The starting design was a 92-residue helical minibinder, and modelling could not place it with any certainty on its target, a cupin type-2 domain-containing protein. Every structure described here was computed, and the binding outcomes came from assessing those predicted interfaces rather than from measurement.

Starting design: NIERQVEAYAEAQGFTIDQAIDYMEEQYEDHQRDLRRLIRFVRDEIAEARAGGSDESREEARELRAILQMLQRAQAQTNYQLYQLRRLAASR

Target: MRERMTSMKTSRILAAALLVVGSGLALQAAKAQQAGLHRTDLLQHDLGQPGRETVQVRVDFDPGAVSIKHSHPGEEVAYVLEGSLEYQLEGRAPVTLHAGDALFIPAGAAHLAKNVGNGKASELATYIVEKGSPLVVPVK

Backbone model:
Amino acid sequence: MRERMTSMKTSRILAAALLVVGSGLALQAAKAQQAGLHRTDLLQHDLGQPGRETVQVRVDFDPGAVSIKHSHPGEEVAYVLEGSLEYQLEGRAPVTLHAGDALFIPAGAAHLAKNVGNGKASELATYIVEKGSPLVVPVK
Amino acid sequence: NIERQVEAYAEAQGFTIDQAIDYMEEQYEDHQRDLRRLIRFVRDEIAEARAGGSDESREEARELRAILQMLQRAQAQTNYQLYQLRRLAASR
């Protein structure tokens, strides 16, 4: 009985094609889910220092959700409200925080956060940033 | 609707609309580049398989052609999304 098999090279080409096409589908699917992040603005207030403001946002992460790699025009203090979040700062080892833990993110540091727990996770993000600049800056 | 997609993406990530457009455009451009490279590679592989002469080579060429069609459909979709993003960017 002759086996009808895609050659090993053709199978690798098919796998690459599925990965590339799947990446395009994921770009379109992100429009519907928006990566499972849900942001709630809590506070914005001028600081005593001219040109600076503080902003607080609650960010809710569905299971498996990952933010885009980004930076801020100032410092961030992240406090985990619920669940477990892995923070990846560029050039540093990943760190996993649990409810009650806090992390300082230096001004301009590229980072992302990922829900590595089994349920929902949430952070309270406190920003101390330059007024008039975008709060979140995507990083390549 | 590309405009709704951009708005939803911006809200989820905390981007401004212009930042979301720039980010999405870059992602689609990267995807477009990957598709072009892979399409070229697959076309070369089809040519090599057709130069064979065996039944196996002809069957491989047919399988590769099906993959090429899938990639070309993805390319058309990506090109359309980029066109819509660029139109939205220009309207601002």

The first candidate, Phe15Leu, was predicted to bind more tightly and became the parent sequence, the best design so far and the basis for further mutations. With no reliable placement for the starting design, the phenylalanine had no contacts to compare. Leu15, in a binder loop, settled against the target's Ile68, Val136 and Pro138. A branched aliphatic side chain plausibly suited this nonpolar patch better than a rigid ring.

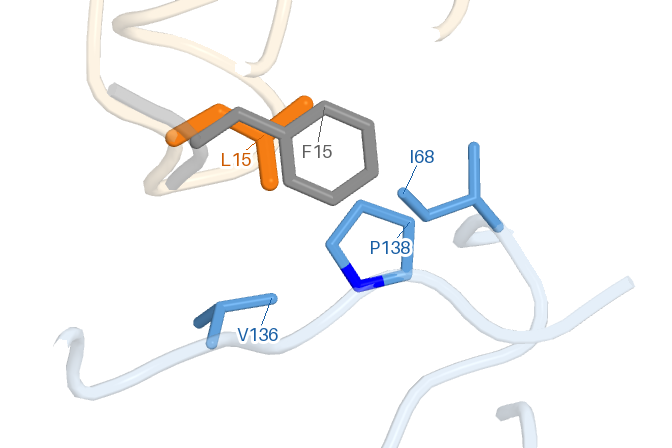
Phe15Leu beside target Ile68, Val136 and Pro138, with the old side chain in gray, the new one in orange and target residues in blue. The close-ups each come from a single predicted structure, whose polar contacts are dashed; the text goes by what most predictions agree on, which may be fewer bonds.

Glu11Arg, in the binder's first helix, was predicted to be tolerated, with no real gain, and was not kept. Both side chains only grazed target Arg39, which may explain why reversing the charge mattered little. Elsewhere, binder Met70 came to rest on target Val21.

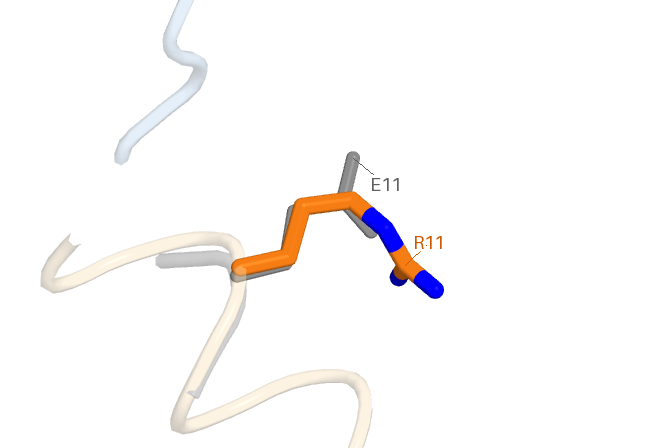
Glu11Arg, with no target residue near enough to be drawn.

The next candidate combined Glu59Gln, Leu64Ile and Gln84Leu in the third helix, and was predicted to bind more tightly. Position 59 gave up a salt bridge to target Arg4 for a glancing contact, Ile64 lay against target Ile13 as the leucine had, and position 84 had no lasting contact before or after. Binder Gln19 also lost touch with target Pro134.

The gains appeared in the first helix: binder Tyr9 hydrogen-bonded to target Gln34, binder Gln13 bonded to that residue's backbone, and binder Ala12 nestled against target Ala35. No single mutation could be credited with this first-helix network, and all three entered the parent sequence.

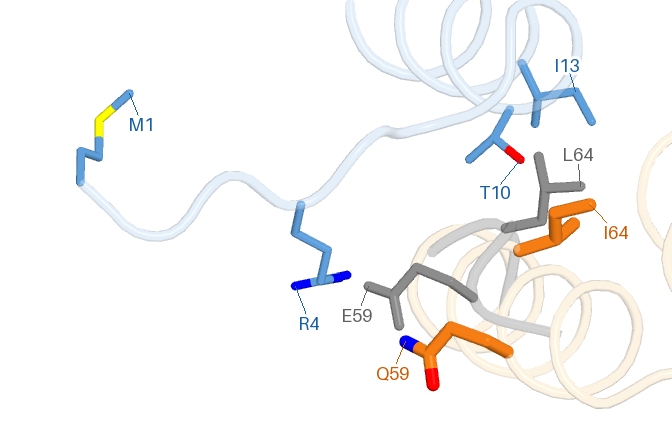
Leu64Ile and Glu59Gln, with target Met1, Arg4, Thr10 and Ile13.

Predicted binding was about the same with Glu48Arg, in the second helix, so the parent sequence stood. The glutamate had only brushed target Lys9, and the arginine found no stable partner, so there was apparently little to lose in this model. Binder Glu56 picked up a salt bridge to target Arg2.

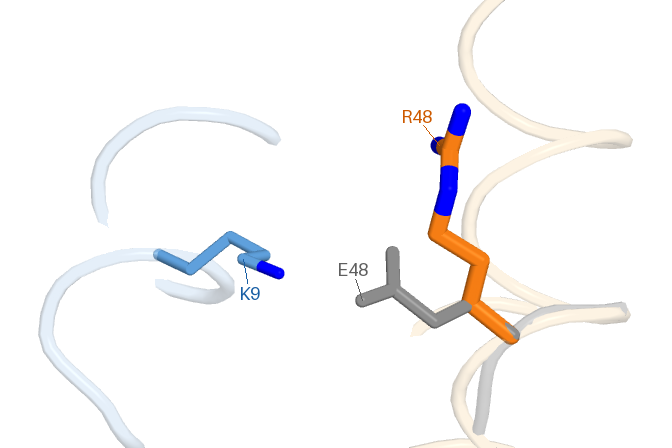
Glu48Arg and target Lys9.

Ala12Tyr was predicted to be severely damaging and was discarded. The alanine's methyl group had fitted against target Ala35 and Leu37, whereas the tyrosine leaned on target Gln34, and binder Tyr9 and Gln13 lost their hydrogen bonds to that residue. The ring was probably too large for a spot where the chains approached so closely.

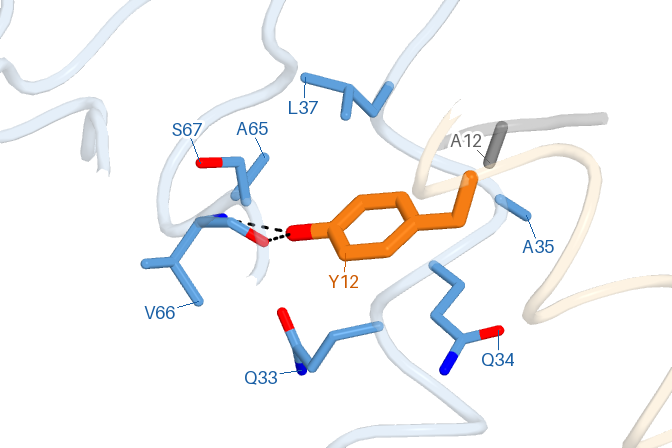
Ala12Tyr among target Gln33, Gln34, Ala35, Leu37, Ala65, Val66 and Ser67.

With Gln5Glu, in the first helix, the binder was predicted to bind more tightly, and this candidate became the parent sequence. The glutamine had made no persistent contact, while the glutamate just reached target Lys31. Attraction between opposite charges may have helped, although no salt bridge formed there. Further away, binder Glu45 came to lie against target Lys9.

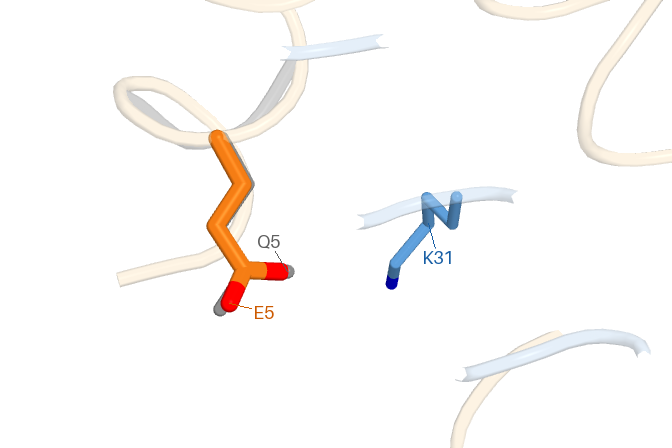
Gln5Glu and target Lys31.

Asp34Leu, in the second helix, was predicted to bind more weakly and was dropped. The leucine sat against target Val20, which the aspartate had only skimmed, and binder Gln19, Met24 and His31 gained contacts with target Pro134, Lys31 and Ser23, respectively. However, the first-helix network came apart. A sensible hydrophobic pairing seems to have been outweighed by losses elsewhere.

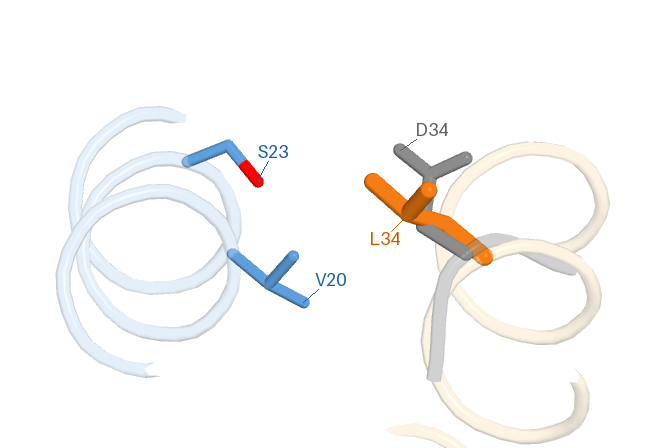
Asp34Leu with target Val20 and Ser23.

A candidate carrying Gln27Arg, Phe41Leu and Leu71Phe was predicted to bind far more weakly, and none of the three was kept. In the second helix, Arg27 lost the glutamine's contact with target Leu27, and Leu41 lost the phenylalanine's contact with target Ile13. In the third, Phe71 met target Ala16 and Val20, where the leucine had met Ala17. The binder shifted and the first-helix network broke. Reshaping the face that held the target's hydrophobic helix was a likely cause, but the mutations were not tried separately.

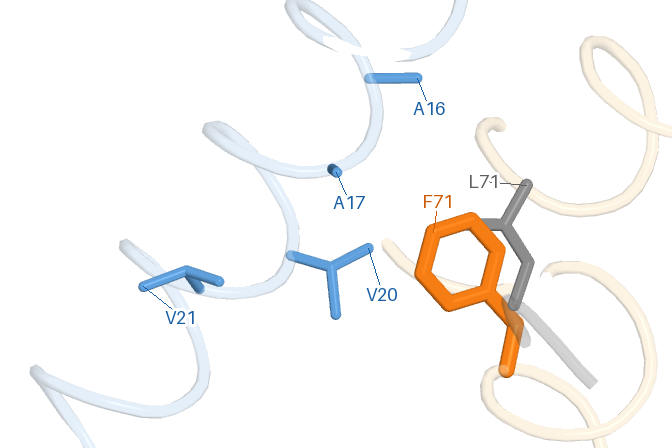
Leu71Phe with target Ala16, Ala17, Val20 and Val21.

Shortening a second-helix acid through Glu26Asp made no appreciable difference to predicted binding, and the parent sequence was retained. The glutamate had rested against target Lys140, while the aspartate made no steady contact. That interaction therefore appeared dispensable.

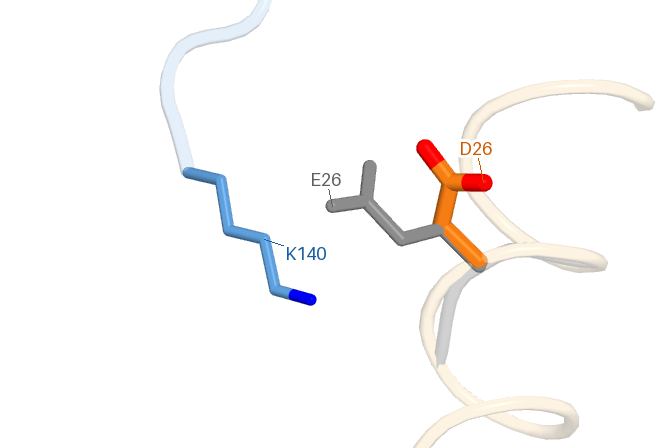
Glu26Asp and target Lys140.

Glu5Ala was predicted to be highly damaging and was set aside. The alanine made closer contact with target Lys31 than the glutamate had, and binder Met24 and Gln81 also engaged that lysine, but the first-helix network was lost. Together with the earlier glutamine, this suggested that position 5 preferred a longer polar side chain, ideally an acidic one, over snug packing.

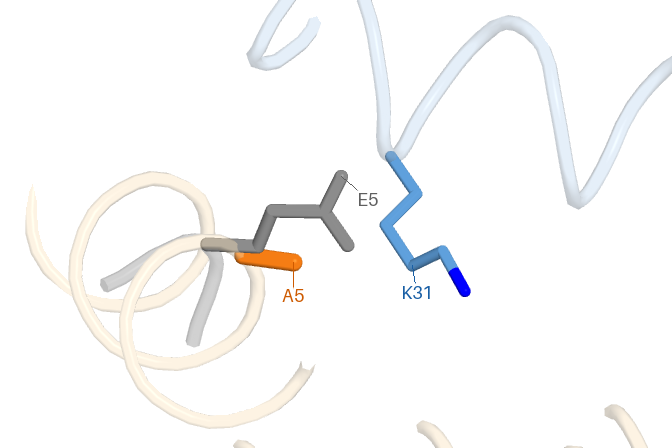
Glu5Ala and target Lys31.

The Gln13Asn candidate was predicted to bind much more weakly and went no further. Binder Gln13 had hydrogen-bonded to the backbone of target Gln34 and Ile68 while lying against Ser67 and Ile68. The asparagine instead met target Lys31 and Ala32, bonding to the latter's backbone. The binder moved, and its Tyr9 and Ala12 lost their hold on target Gln34 and Ala35. With one methylene fewer, the amide probably could not bridge the target's helix and loop.

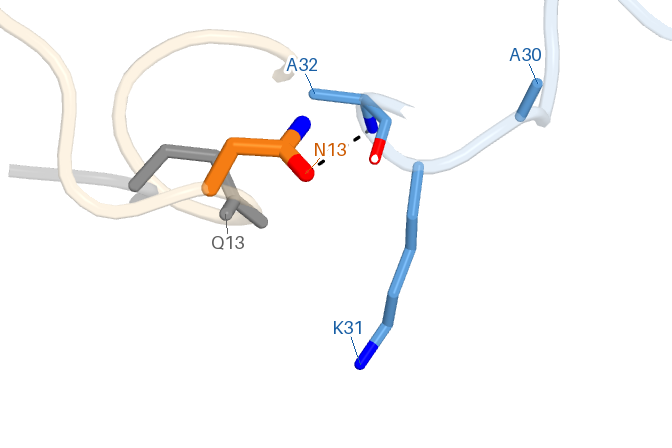
Gln13Asn with target Ala30, Lys31 and Ala32, the old binder laid onto the new pose.

Ala12Pro, Gln13Lys and Glu26Asp together were predicted to be very damaging, leaving the parent sequence in place. Pro12 lost the alanine's contacts with target Ala35 and Leu37. Lys13 made only slight contact with target Ala32, in place of the glutamine's backbone bonds, and Asp26 left target Lys140 for the fringes of Leu37 and His38. The binder was displaced, separating its Tyr9 from target Gln34 and its Leu15 from target Ile68.

Since Glu26Asp had been tolerated alone, the other two were the likelier causes. Proline disrupts helices, and lysine cannot accept hydrogen bonds as an amide can.

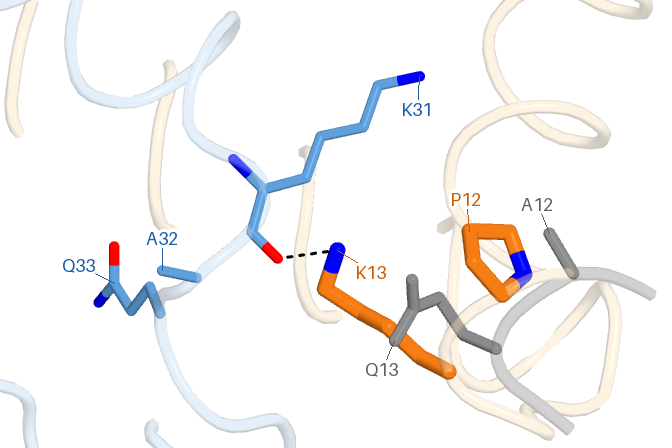
Gln13Lys and Ala12Pro with target Lys31, Ala32 and Gln33, the old binder laid onto the new pose.

Gln27Glu left predicted binding essentially unchanged and was not adopted. The glutamate lay against target Leu27 just as the glutamine had. Their nearly identical shapes suggested that this contact relied on the carbon portion of the side chain more than on its tip.

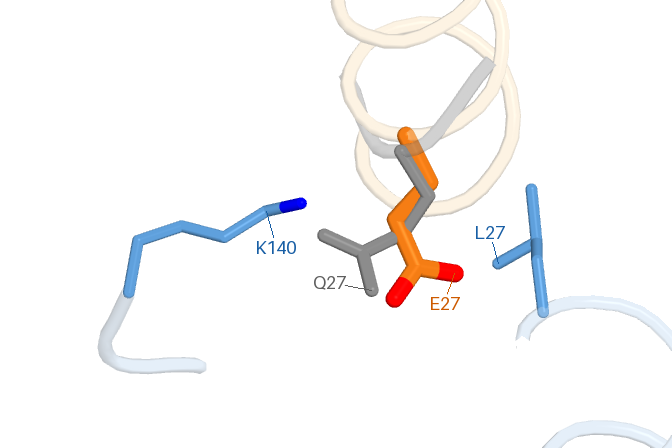
Gln27Glu with target Leu27 and Lys140.

The combination of Tyr9Leu, His31Tyr and Val42Ala was predicted to be tolerated but no better, so it was not carried forward. Leu9 lost the tyrosine's contact with target Lys31 and its hydrogen bond to Gln34, which it now only brushed. Tyr31 kept the histidine's contacts with target Val20 and Gly24 and added Ser23, while position 42 remained marginal to target Ile13.

Binder Tyr23 left target Pro138 and hydrogen-bonded to Gln34, and binder Glu60 and Glu63 gained contacts with target Ser7 and Thr10. These changes may have compensated for the missing Tyr9.

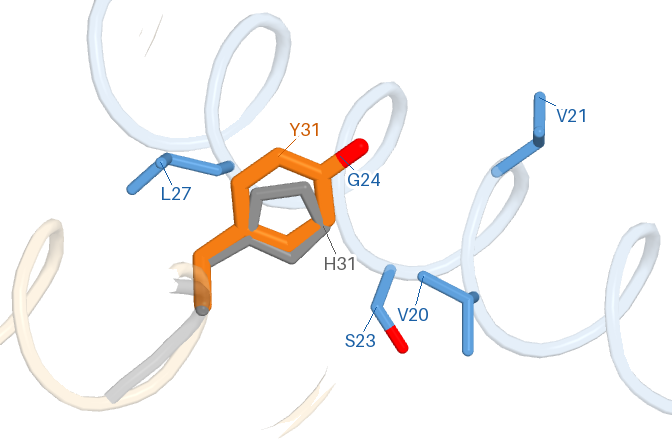
His31Tyr with target Val20, Val21, Ser23, Gly24 and Leu27.

For Glu11Ala, the prediction was far weaker binding, and the mutation was rejected. The glutamate's faint contact with target Arg39 disappeared and the binder changed position. Its Tyr9 and Ala12 left target Gln34 and Ala35, while its Tyr23, Glu26 and Asp30 engaged target Ala35, His38 and Arg39. Arginine had been tolerated here in an earlier parent sequence, so a need for negative charge was doubtful. The small local change did not explain so large an effect.

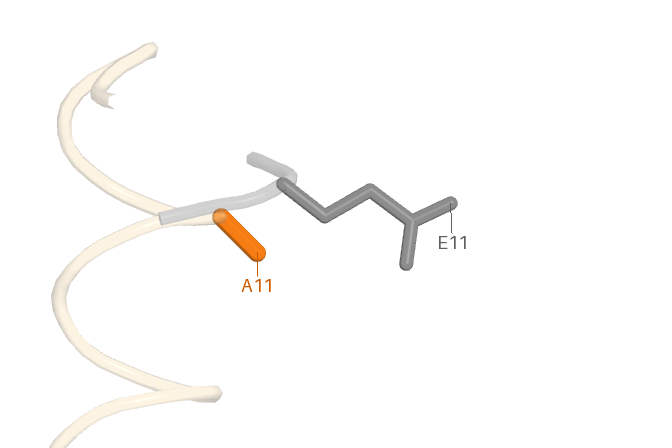
Glu11Ala, the old binder laid onto the new pose, with no target residue near enough to be drawn.

Glu48Tyr was predicted to bind a great deal more weakly and was not retained. In this parent sequence Glu48 formed a salt bridge with target Lys9, which the tyrosine only grazed, and the distant first-helix network also gave way. Losing the charge pair may have contributed, although the earlier tolerance of arginine, before that bridge had formed, showed that an acid was not always required.

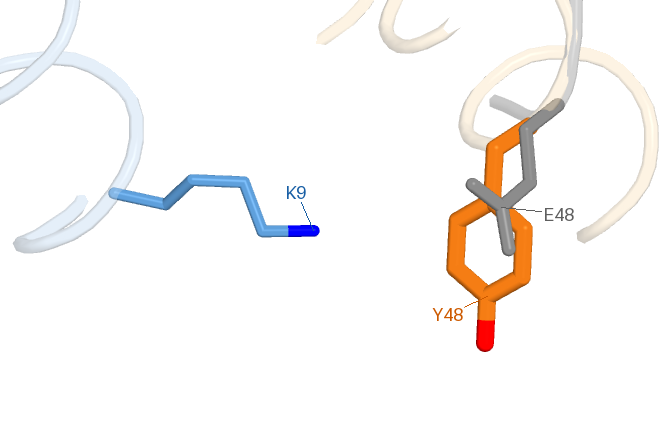
Glu48Tyr and target Lys9, the old binder laid onto the new pose.

Combining Glu11Arg, Gln32Arg and Ile64Leu was predicted to be strongly damaging, and the parent sequence stayed as it was. Arg11 lost the glutamate's slight contact with target Arg39, position 32 in the second helix had no stable contact either way, and Leu64 lay against target Ile13 as the isoleucine had. Nevertheless, the first-helix network vanished. It had first appeared alongside Ile64, which hinted at a role for that residue, but the two added positive charges could also have been responsible.

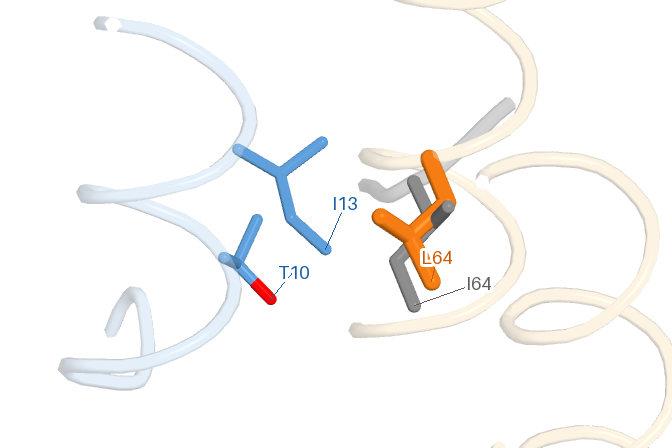
Ile64Leu with target Thr10 and Ile13, the old binder laid onto the new pose.

The best design overall carried Gln5Glu, Phe15Leu, Glu59Gln, Leu64Ile and Gln84Leu. It was predicted to bind far more tightly than the starting design, through a confidently modelled interface.

Final design: NIEREVEAYAEAQGLTIDQAIDYMEEQYEDHQRDLRRLIRFVRDEIAEARAGGSDESRQEAREIRAILQMLQRAQAQTNYQLYLLRRLAASR

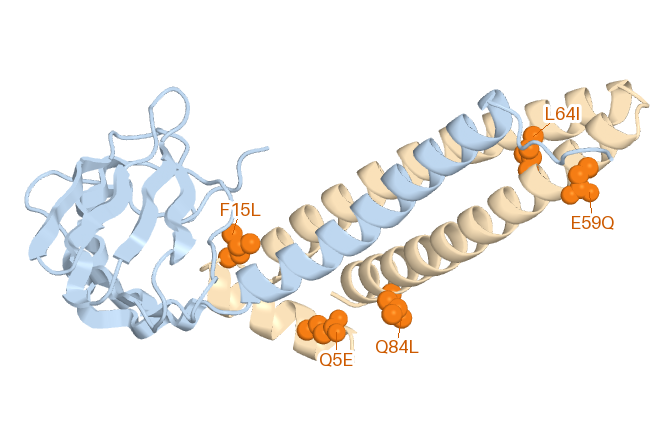
The whole final complex, with the target in pale blue, the binder in pale orange and side chains that differ from the start as orange spheres.

The predictions favored a binder that laid nonpolar side chains along the target's helix. Binder Phe41, Ile64 and Ile67 covered target Ile13, while binder Leu35, Leu38, Met70 and Leu71 covered the stretch from target Ala16 to Val20. Polar residues bordered this face: binder Glu45 and Glu48 paired with target Lys9, Glu60 bonded to target Ser7, and Tyr28 bonded to target Gln28 and Lys31. Most of these positions were never varied alone.

The clearest preferences in the models lay where the binder's first helix and following loop met the end of the target helix and its neighboring loops. They favored an acid at binder position 5 near target Lys31, a small residue at 12 against target Ala35 and Leu37, glutamine at 13 to reach the backbone of target Gln34 and Ile68, and leucine at 15 against target Ile68, Val136 and Pro138. A hydrogen bond to target Gln34 also seemed useful, whether from binder Tyr9 or Tyr23.

Conservative swaps at binder positions 26 and 27 were predicted to be tolerated. The predictions argued against bulk at 12, a shorter amide at 13, alanine at 5 or 11, leucine at 34 and tyrosine at 48. Above all, they disfavored gaining local contacts at the cost of the network around target Gln34 and Ala35.